# Side-chain preferences of a minibinder against a Bradyrhizobium calcium-binding protein

The target is a calcium-binding protein from Bradyrhizobium, or possibly one domain of it, with the sequence: MTNQIGQDVITANGGSDQFNFVGFGSQAIINGPAHVDIVDHSTGLTVTVNSGNQIDTISGFGHDPLGVIDLANGAGNYHSVADIMSALRSDGHGGTVLALGSGPDAGSIDFVDAAISQLHASNFAIV

The starting design is a 64-residue minibinder: MIPLREAVNRLEDKDIEELAKLRNRARRKGEPVEVFPVYDENGNATHVIILYPSGEFVAFPVPQ

This is the structural model for those sequences.
Amino acid sequence: MTNQIGQDVITANGGSDQFNFVGFGSQAIINGPAHVDIVDHSTGLTVTVNSGNQIDTISGFGHDPLGVIDLANGAGNYHSVADIMSALRSDGHGGTVLALGSGPDAGSIDFVDAAISQLHASNFAIV
Amino acid sequence: MIPLREAVNRLEDKDIEELAKLRNRARRKGEPVEVFPVYDENGNATHVIILYPSGEFVAFPVPQ
């Protein structure tokens, strides 16, 4: 499913494909174990990630300085934005990965083509 | 006319940081702000505006 209308709220509950966001202030709420690919053509996209989520990729986020990843309900087990920033790692392909837990079944977010230097503390929140 | 995303990315880094802080503060308070570019008569983006429900706004100049 592709959403191209800004300010929409999209909830993914598993088995979802790709969501394409445009406009200003759109929201993606990811619940449950979903494999979600997000395309951020918008400004100020908010992505809410819950514990146990499996997000695959977000593209375009490195050029959305108003974008925010909200880690909700203990997602990733991060206790501060500083801890999130310290956990960012290169994906080996010009992007950045953030682990959402530990162990073989932990999910992650791959910020496709976003260098670590393009991601800032303002792009993350623990909610 | 350039879209909002391009206008925001053209701001100076300090203005991008301030705009992001203002928007994040509004998000935490539940204030539904709008962010949009304004254009001159020739179609050039001149500012990016963050507009609060009160009608107050802050304007950030877009480098030409």

The site consists mostly of loops. On the target, Phe24, Pro65 and Leu66 offer nonpolar surface, the segment from Asp40 to Gly44 offers hydrogen-bonding groups, and a strand presents Val68 and Asp70. The binder meets this surface with two helices and its first strand. All structures and effects on binding described here come from computational prediction, not measurement. Each variant carries mutations in the binder and is compared with the current lead, initially the starting design.

## Helix 1 and the first strand

Changing Asn9 to Thr and Glu34 to Asp together decreases the binder's predicted affinity for the target. Asn9, in helix 1, hydrogen-bonds to the backbone of target His63, whereas the shorter Thr only grazes His63 and Pro65. Strand position 34 is marginal with either acid, and binder Arg5 loses contact with target Asp64. The missing hydrogen bond is a plausible cause, though the two mutations are not separated.

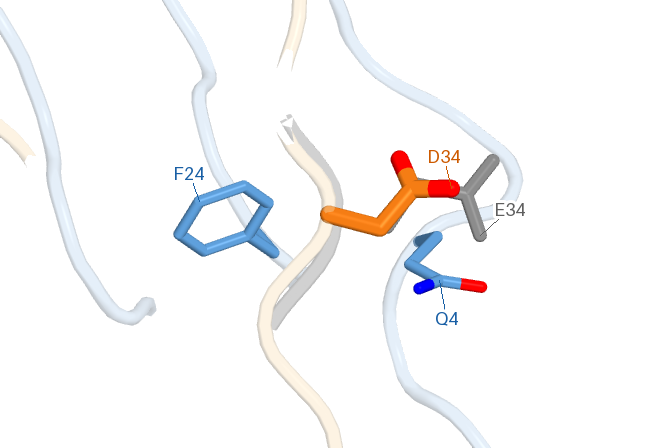
Glu34 to Asp near target Gln4 and Phe24, with the old side chain gray, the new one orange and target residues blue. In every panel, a dashed line is a polar contact in that particular model; only those that persist from model to model count as bonds in the text.

Introduce Leu4 to Tyr and the result is a steep decline in predicted binding. Leu4, near the start of helix 1, rests against target Phe24 and Thr43. With Tyr, the binder can no longer be placed reliably, which suggests that a long, rigid ring with a polar tip fits this spot poorly.

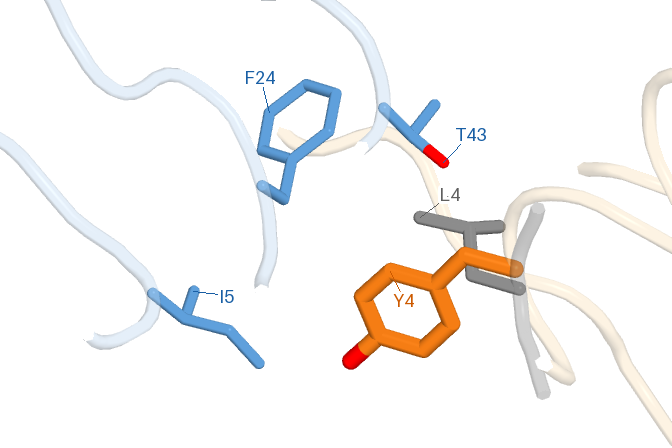
Leu4 to Tyr, with target Ile5, Phe24 and Thr43.

## The middle of helix 2

With Arg23 to Glu, the modelled association seems to deteriorate sharply. Arg23 lies against target Phe24 and Gly44 and hydrogen-bonds to the backbone of Gly44 and Leu66. Glu keeps only the Phe24 contact, and its carboxylate cannot donate to backbone carbonyls, so it probably brings a poorly satisfied charge into the interface. Binder Arg28 gains a salt bridge to target Asp70, but binder Arg5 and Asn24 lose their respective contacts with target Asp64 and Ser122.

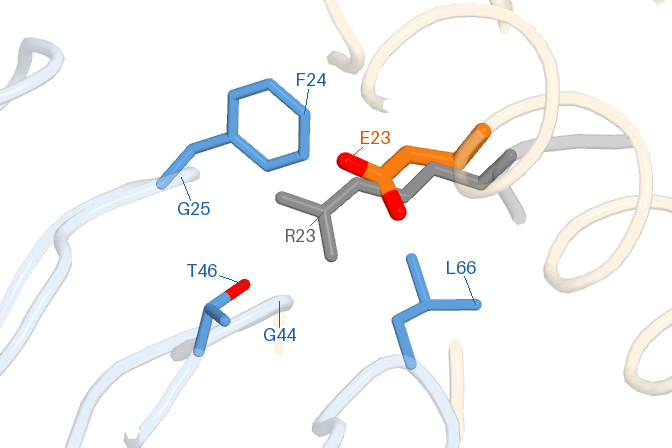
Arg23 to Glu, with target Phe24, Gly44, Thr46 and Leu66.

Changing Arg23 to Leu and Arg27 to Lys increases the predicted affinity. Leu23 gives up the arginine's hydrogen bonds and nestles among target Ile5, Phe24 and Leu66, a nonpolar cluster that should suit it. One turn along, Arg27 had contacted target Val68 and paired with Asp70; Lys27 instead touches Ile5 and hydrogen-bonds to Thr46 and the Gly44 backbone.

The binder also shifts on the target. Its Arg28 takes over the Asp70 salt bridge, Val8 reaches Leu66 and Asn9 reaches Pro65, while Arg5 leaves Asp64. This variant alone cannot apportion the gain between its mutations, but both are carried forward in the current lead.

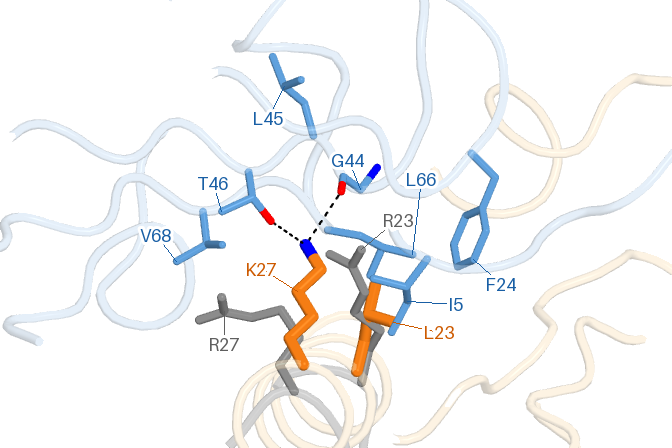
Arg23 to Leu and Arg27 to Lys, with target Ile5, Phe24, Gly44, Thr46, Leu66 and Val68.

## Around target Pro65 and Phe24

Introducing Asn9 to Ile brings a large decline in predicted binding. In the current lead, Asn9 both hydrogen-bonds to the backbone of target His63 and leans on Pro65. Ile has no side-chain donor, and the complex is no longer modelled with confidence. Like Thr before it, Ile is branched close to the backbone, so shape may matter here along with the amide.

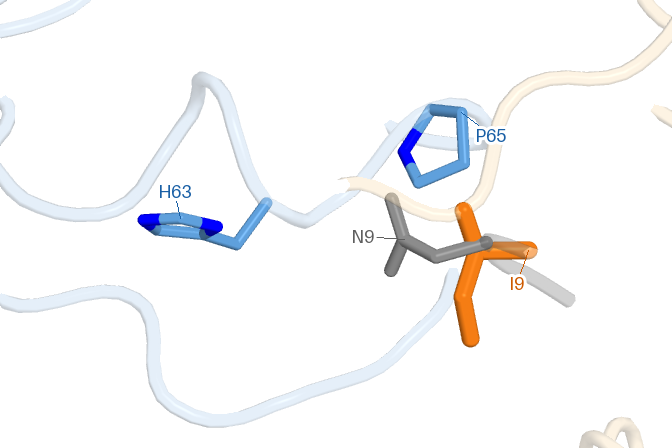
Asn9 to Ile, with target His63 and Pro65.

With Ile16 to Val and Asn24 to His, both in helix 2, the computed association seems to deteriorate severely. Ile16 covers target Pro65, while binder Asn24 touches Val68 and hydrogen-bonds to the Ser122 backbone. Val shortens the first side chain and His enlarges the second. No dependable arrangement of the complex emerges, and either mutation could be responsible.

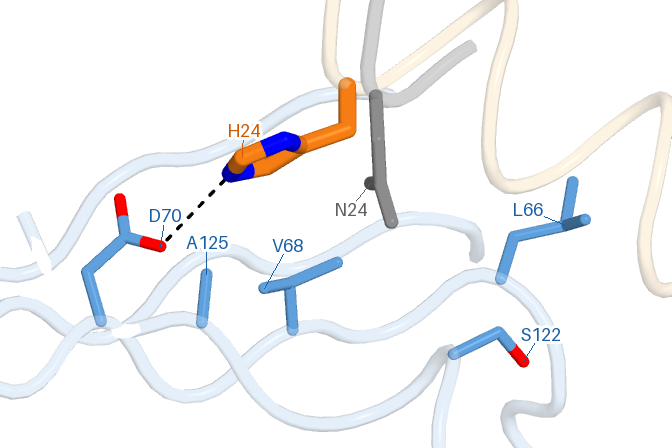
Asn24 to His, with target Leu66, Val68, Asp70, Ser122 and Ala125.

Within the binder's first strand, changing Val35 to Phe greatly decreases the predicted affinity. Val35 sits against target Phe24, and with a ring in its place the binder's position becomes uncertain. Binder Leu4 and Leu23 also surround that phenylalanine, so there may be too little room for a larger residue.

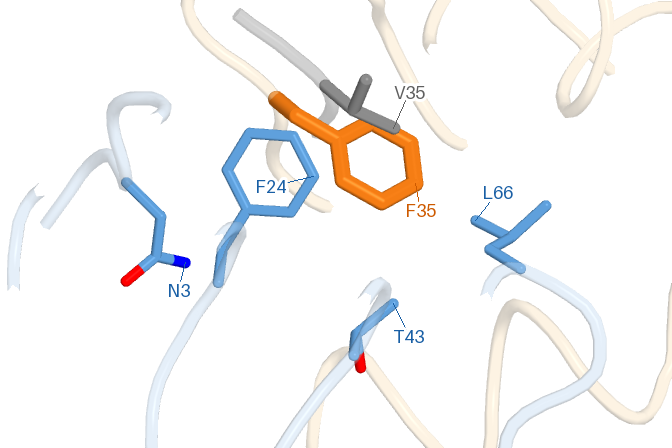
Val35 to Phe, with target Asn3, Phe24, Thr43 and Leu66.

## Helix 2 opposite target Val68 and Asp70

Introduce Arg28 to Met and predicted binding falls steeply. Arg28 forms the salt bridge to target Asp70. Met is long and flexible but uncharged, and it finds no lasting partner on the target. Binder Asn24 also loses its hydrogen bond to target Ser122, suggesting that the charge pair helps hold this end of the helix in place.

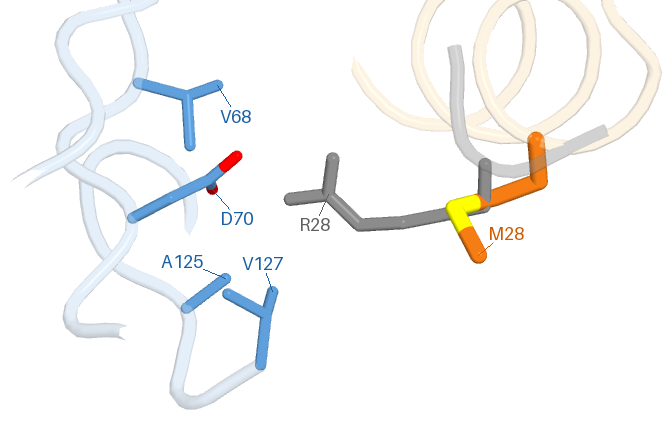
Arg28 to Met, with target Val68, Asp70, Ala125 and Val127.

With Lys27 to Arg and Arg28 to Met together, the modelled association seems to deteriorate. Met28 again makes no stable contact, and binder Asn9 slips off target Pro65. Arg27 keeps the lysine's hydrogen bonds to target Gly44 and Thr46, adds another to the Leu66 backbone, and trades Ile5 for Val68. The loss is smaller than with Met28 alone, so Arg27 may partly compensate.

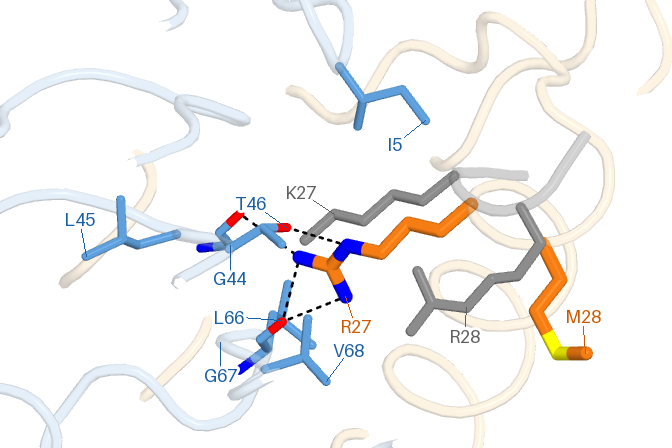
Lys27 to Arg and Arg28 to Met, with target Ile5, Gly44, Thr46, Leu66 and Val68.

## Contacts across both helices

Changing Leu4 to Met and Ala20 to Arg strongly decreases the predicted affinity. Met4 retains the leucine's contacts with target Phe24 and Thr43. Ala20, in helix 2, only skims the target, whereas Arg20 hydrogen-bonds to Ser122 and the Pro65 backbone and lies against Leu66, Val68 and Asn123.

Meanwhile, helix 1 rearranges: binder Arg5 loses target His41 and Gly60 and bonds to the His63 backbone, which binder Asn9 releases. The new contacts may come at the expense of established ones, although neither mutation can be singled out.

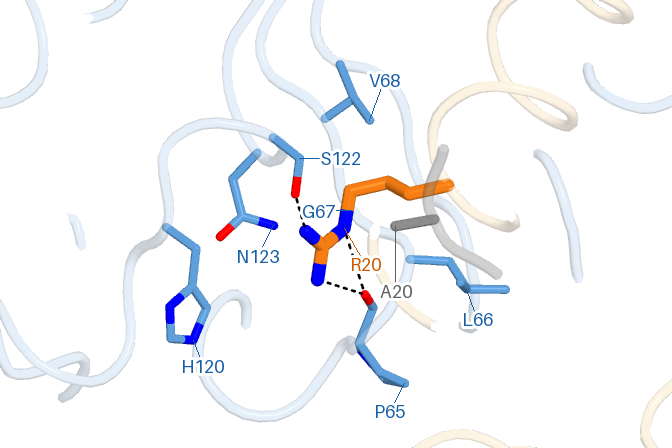
Ala20 to Arg, with target Pro65, Leu66, Val68, Ser122 and Asn123.

Introducing Asn24 to Ile and Val33 to Leu produces a large decline in predicted binding, with no trustworthy placement of the binder. Ile cannot reproduce the hydrogen bond from Asn24 to the backbone of target Ser122. Val33, in the loop after helix 2, only brushes target Asn3, Gln4, Ile5 and Phe24. Both replacements of Asn24 have now fared badly, but each came with a second mutation, so the case for the amide is circumstantial.

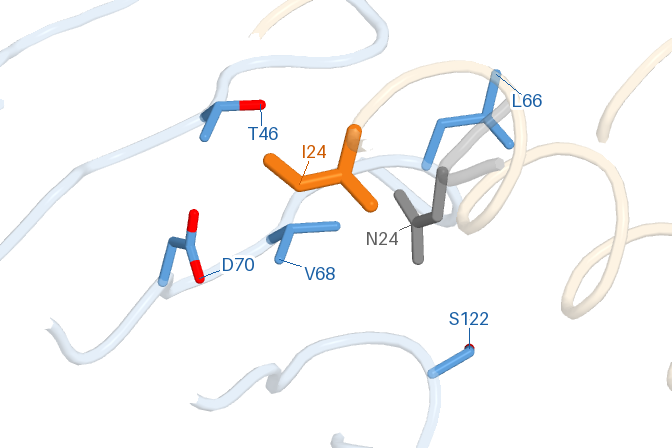
Asn24 to Ile, with target Thr46, Leu66, Val68, Asp70 and Ser122.

With Arg5 to Tyr, the computed association seems to deteriorate. From helix 1, Arg5 forms a salt bridge with target Asp40, hydrogen-bonds to the backbone of Asp40, Ser42 and Gly60, and lies against His41 and His63. Tyr5 makes none of these contacts and attaches only through its own backbone, to Thr43. A neutral ring presumably cannot replace a charged group that donates in several directions. New contacts from binder Val33 and Glu34 to target Asn3, Gln4 and Ile5 may soften the loss.

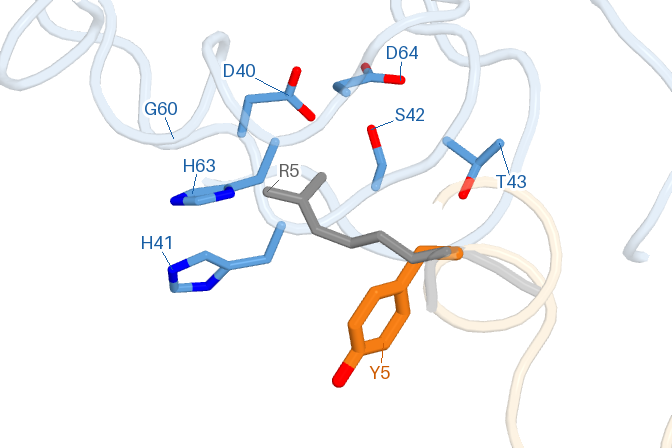
Arg5 to Tyr, with target Asp40, His41, Ser42, Thr43, Gly60 and His63.

## The end of helix 2 and the target's Pro65 loop

Changing Arg28 to Phe greatly decreases the predicted affinity. As with Met, the salt bridge to target Asp70 disappears, the new side chain finds no steady contact, and binder Asn24 lets go of target Ser122. Hydrogen bonds gained elsewhere, from binder Arg5 to target His63 and between the backbones of binder Val35 and target Asn3, do not make up the difference. Nonpolar bulk appears to be no substitute for the charge.

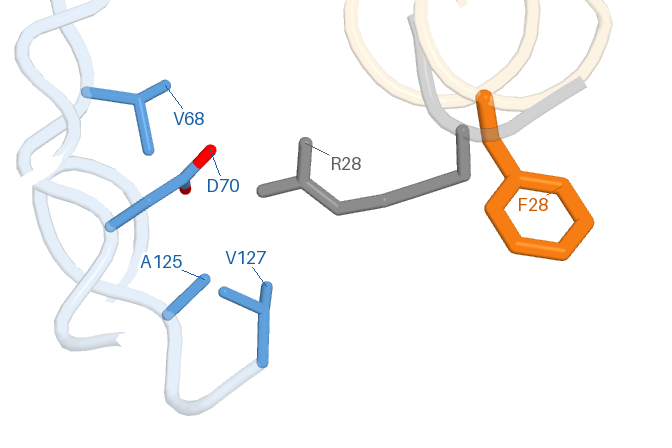
Arg28 to Phe, with target Val68, Asp70, Ala125 and Val127.

Introduce Arg28 to Glu with Glu34 to Ile and predicted binding drops sharply, leaving the geometry of the complex unresolved. Glu28 puts a negative charge where Arg paired with target Asp70, while Glu34 had only a glancing contact with target Asn3. Loss of the salt bridge, perhaps compounded by repulsion, fits the other results at position 28, though Ile34 may contribute.

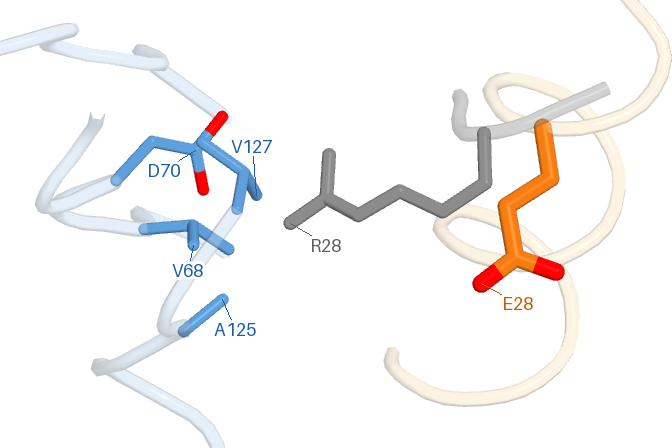
Arg28 to Glu, with target Val68, Asp70, Ala125 and Val127.

With Val8 to His, the modelled association seems to deteriorate severely. Val8 projects from helix 1 onto target Pro65 and Leu66, and the His variant yields no credible docked structure. The imidazole is probably too large, too polar, or both for this nonpolar contact.

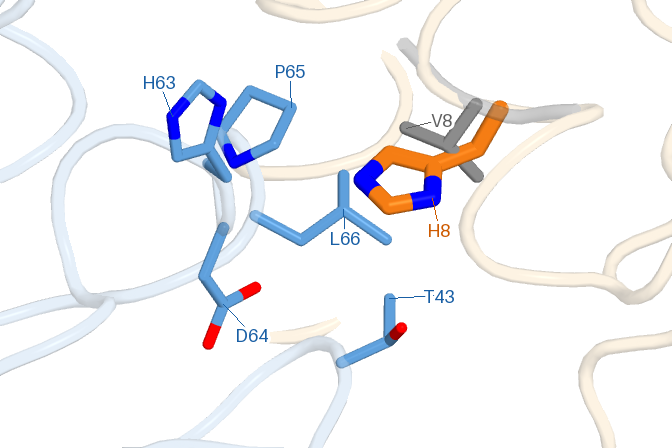
Val8 to His, with target Thr43, His63, Pro65 and Leu66.

## Around the target's Gly44 loop

Changing Lys27 to Arg, this time alone, increases the predicted affinity. Arg27 keeps the lysine's contact with target Ile5 and its hydrogen bonds to Thr46 and the Gly44 backbone. It also reaches Val68 and the Leu66 backbone, probably because the broad guanidinium group can span both target loops. Nearby, binder Val33 forms a backbone hydrogen bond with target Ile5, and binder Glu34 settles against Asn3 and Gln4.

This variant becomes the current lead. Because it restores the original residue at position 27, it also isolates Leu23 as the source of the gain over the starting design.

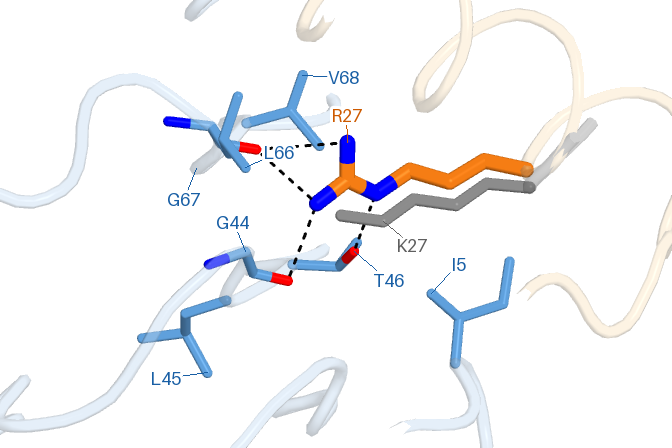
Lys27 to Arg, with target Ile5, Gly44, Thr46, Leu66 and Val68.

Introducing Leu4 to Phe and Asn9 to Tyr leads to a large decline in predicted binding. Phe4 still meets target Phe24 and Thr43. Tyr9 lies against target His63 but lacks the asparagine's hydrogen bond and its Pro65 contact, and the backbone of binder Arg5 detaches from target Thr43. The two rings may displace helix 1, though their effects cannot be separated.

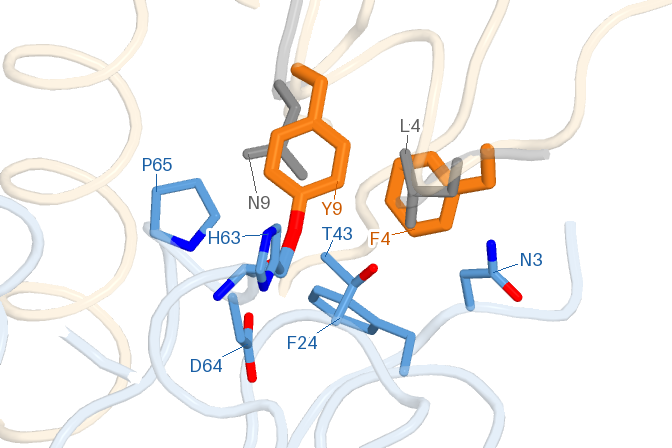
Leu4 to Phe and Asn9 to Tyr, with target Phe24, Thr43, His63 and Pro65.

With Leu23 to Tyr and Arg28 to Glu, the computed association seems to deteriorate. Tyr23 keeps target Phe24 and Leu66 but loses Ile5, and it hydrogen-bonds to the Gly44 backbone, which binder Arg27 gives up. Glu28 has no persistent contact in place of the Asp70 salt bridge, and binder Val8 and Asn9 lose target Leu66 and Pro65, respectively. Since every variant that replaces Arg28 has scored below its lead, this one says little about Tyr23 itself.

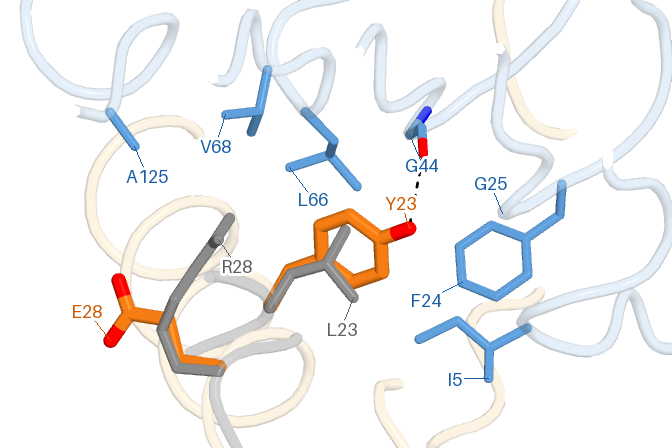
Leu23 to Tyr and Arg28 to Glu, with target Ile5, Phe24, Gly44, Leu66 and Val68.

Changing Arg5 to His strongly decreases the predicted affinity. His5 keeps the main-chain hydrogen bond to target Thr43, and it touches His63 and bonds to that residue's backbone. However, the Asp40 salt bridge and the bonds to the Asp40, Ser42 and Gly60 backbone are gone. Binder Asn9, Pro32 and Val33 lose contacts as well. Like Tyr, His appears to lack the charge and the spread of donors that this pocket favors.

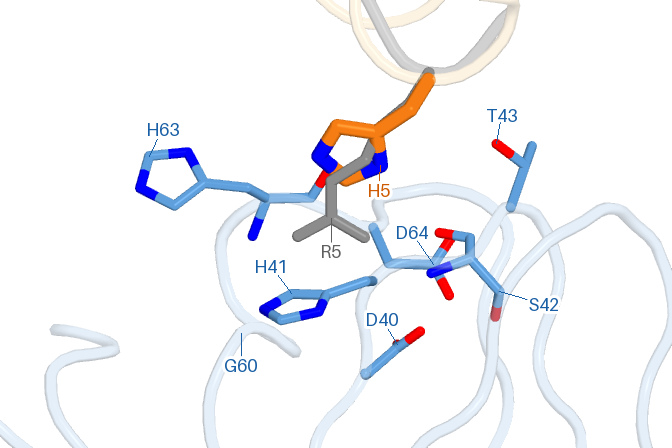
Arg5 to His, with target Asp40, His41, Ser42, Thr43, Gly60 and His63.

## The final design

The best design overall differs from the start only by Arg23 to Leu. It is predicted to bind far better, and its interface is modelled with confidence.

Its sequence is: MIPLREAVNRLEDKDIEELAKLLNRARRKGEPVEVFPVYDENGNATHVIILYPSGEFVAFPVPQ

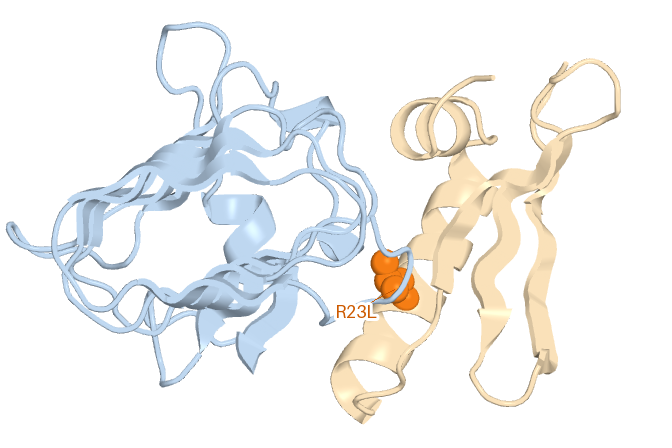
The whole final complex, with the target pale blue, the binder pale orange and the side chain that differs from the start as orange spheres.

## What the target wants from a binder

The predictions favor a nonpolar core of moderately sized aliphatic residues. Binder Leu23 fits among target Ile5, Phe24 and Leu66, and binder Leu4 and Val35 also enclose Phe24. Binder Val8, Ile16 and Leu19 cover the target's Pro65 and Leu66.

Around that core, they favor arginine at binder positions 5, 27 and 28. Arg5 serves target Asp40 and the surrounding backbone, Arg27 links Gly44, Thr46 and Leu66, and Arg28 pairs with Asp70. Small amides appear to suit binder position 9, opposite the His63 backbone, and, less certainly, position 24, opposite Ser122. Binder residues 32 to 35 run along target Asn3 to Ile5, partly through backbone hydrogen bonds.

The predictions argue against rings at binder positions 4, 5, 8 and 35, an acid at position 23, and any loss of positive charge at position 28. Extra contacts from a larger side chain, as with Arg20, are no assurance of better predicted binding when the established polar anchors are disturbed.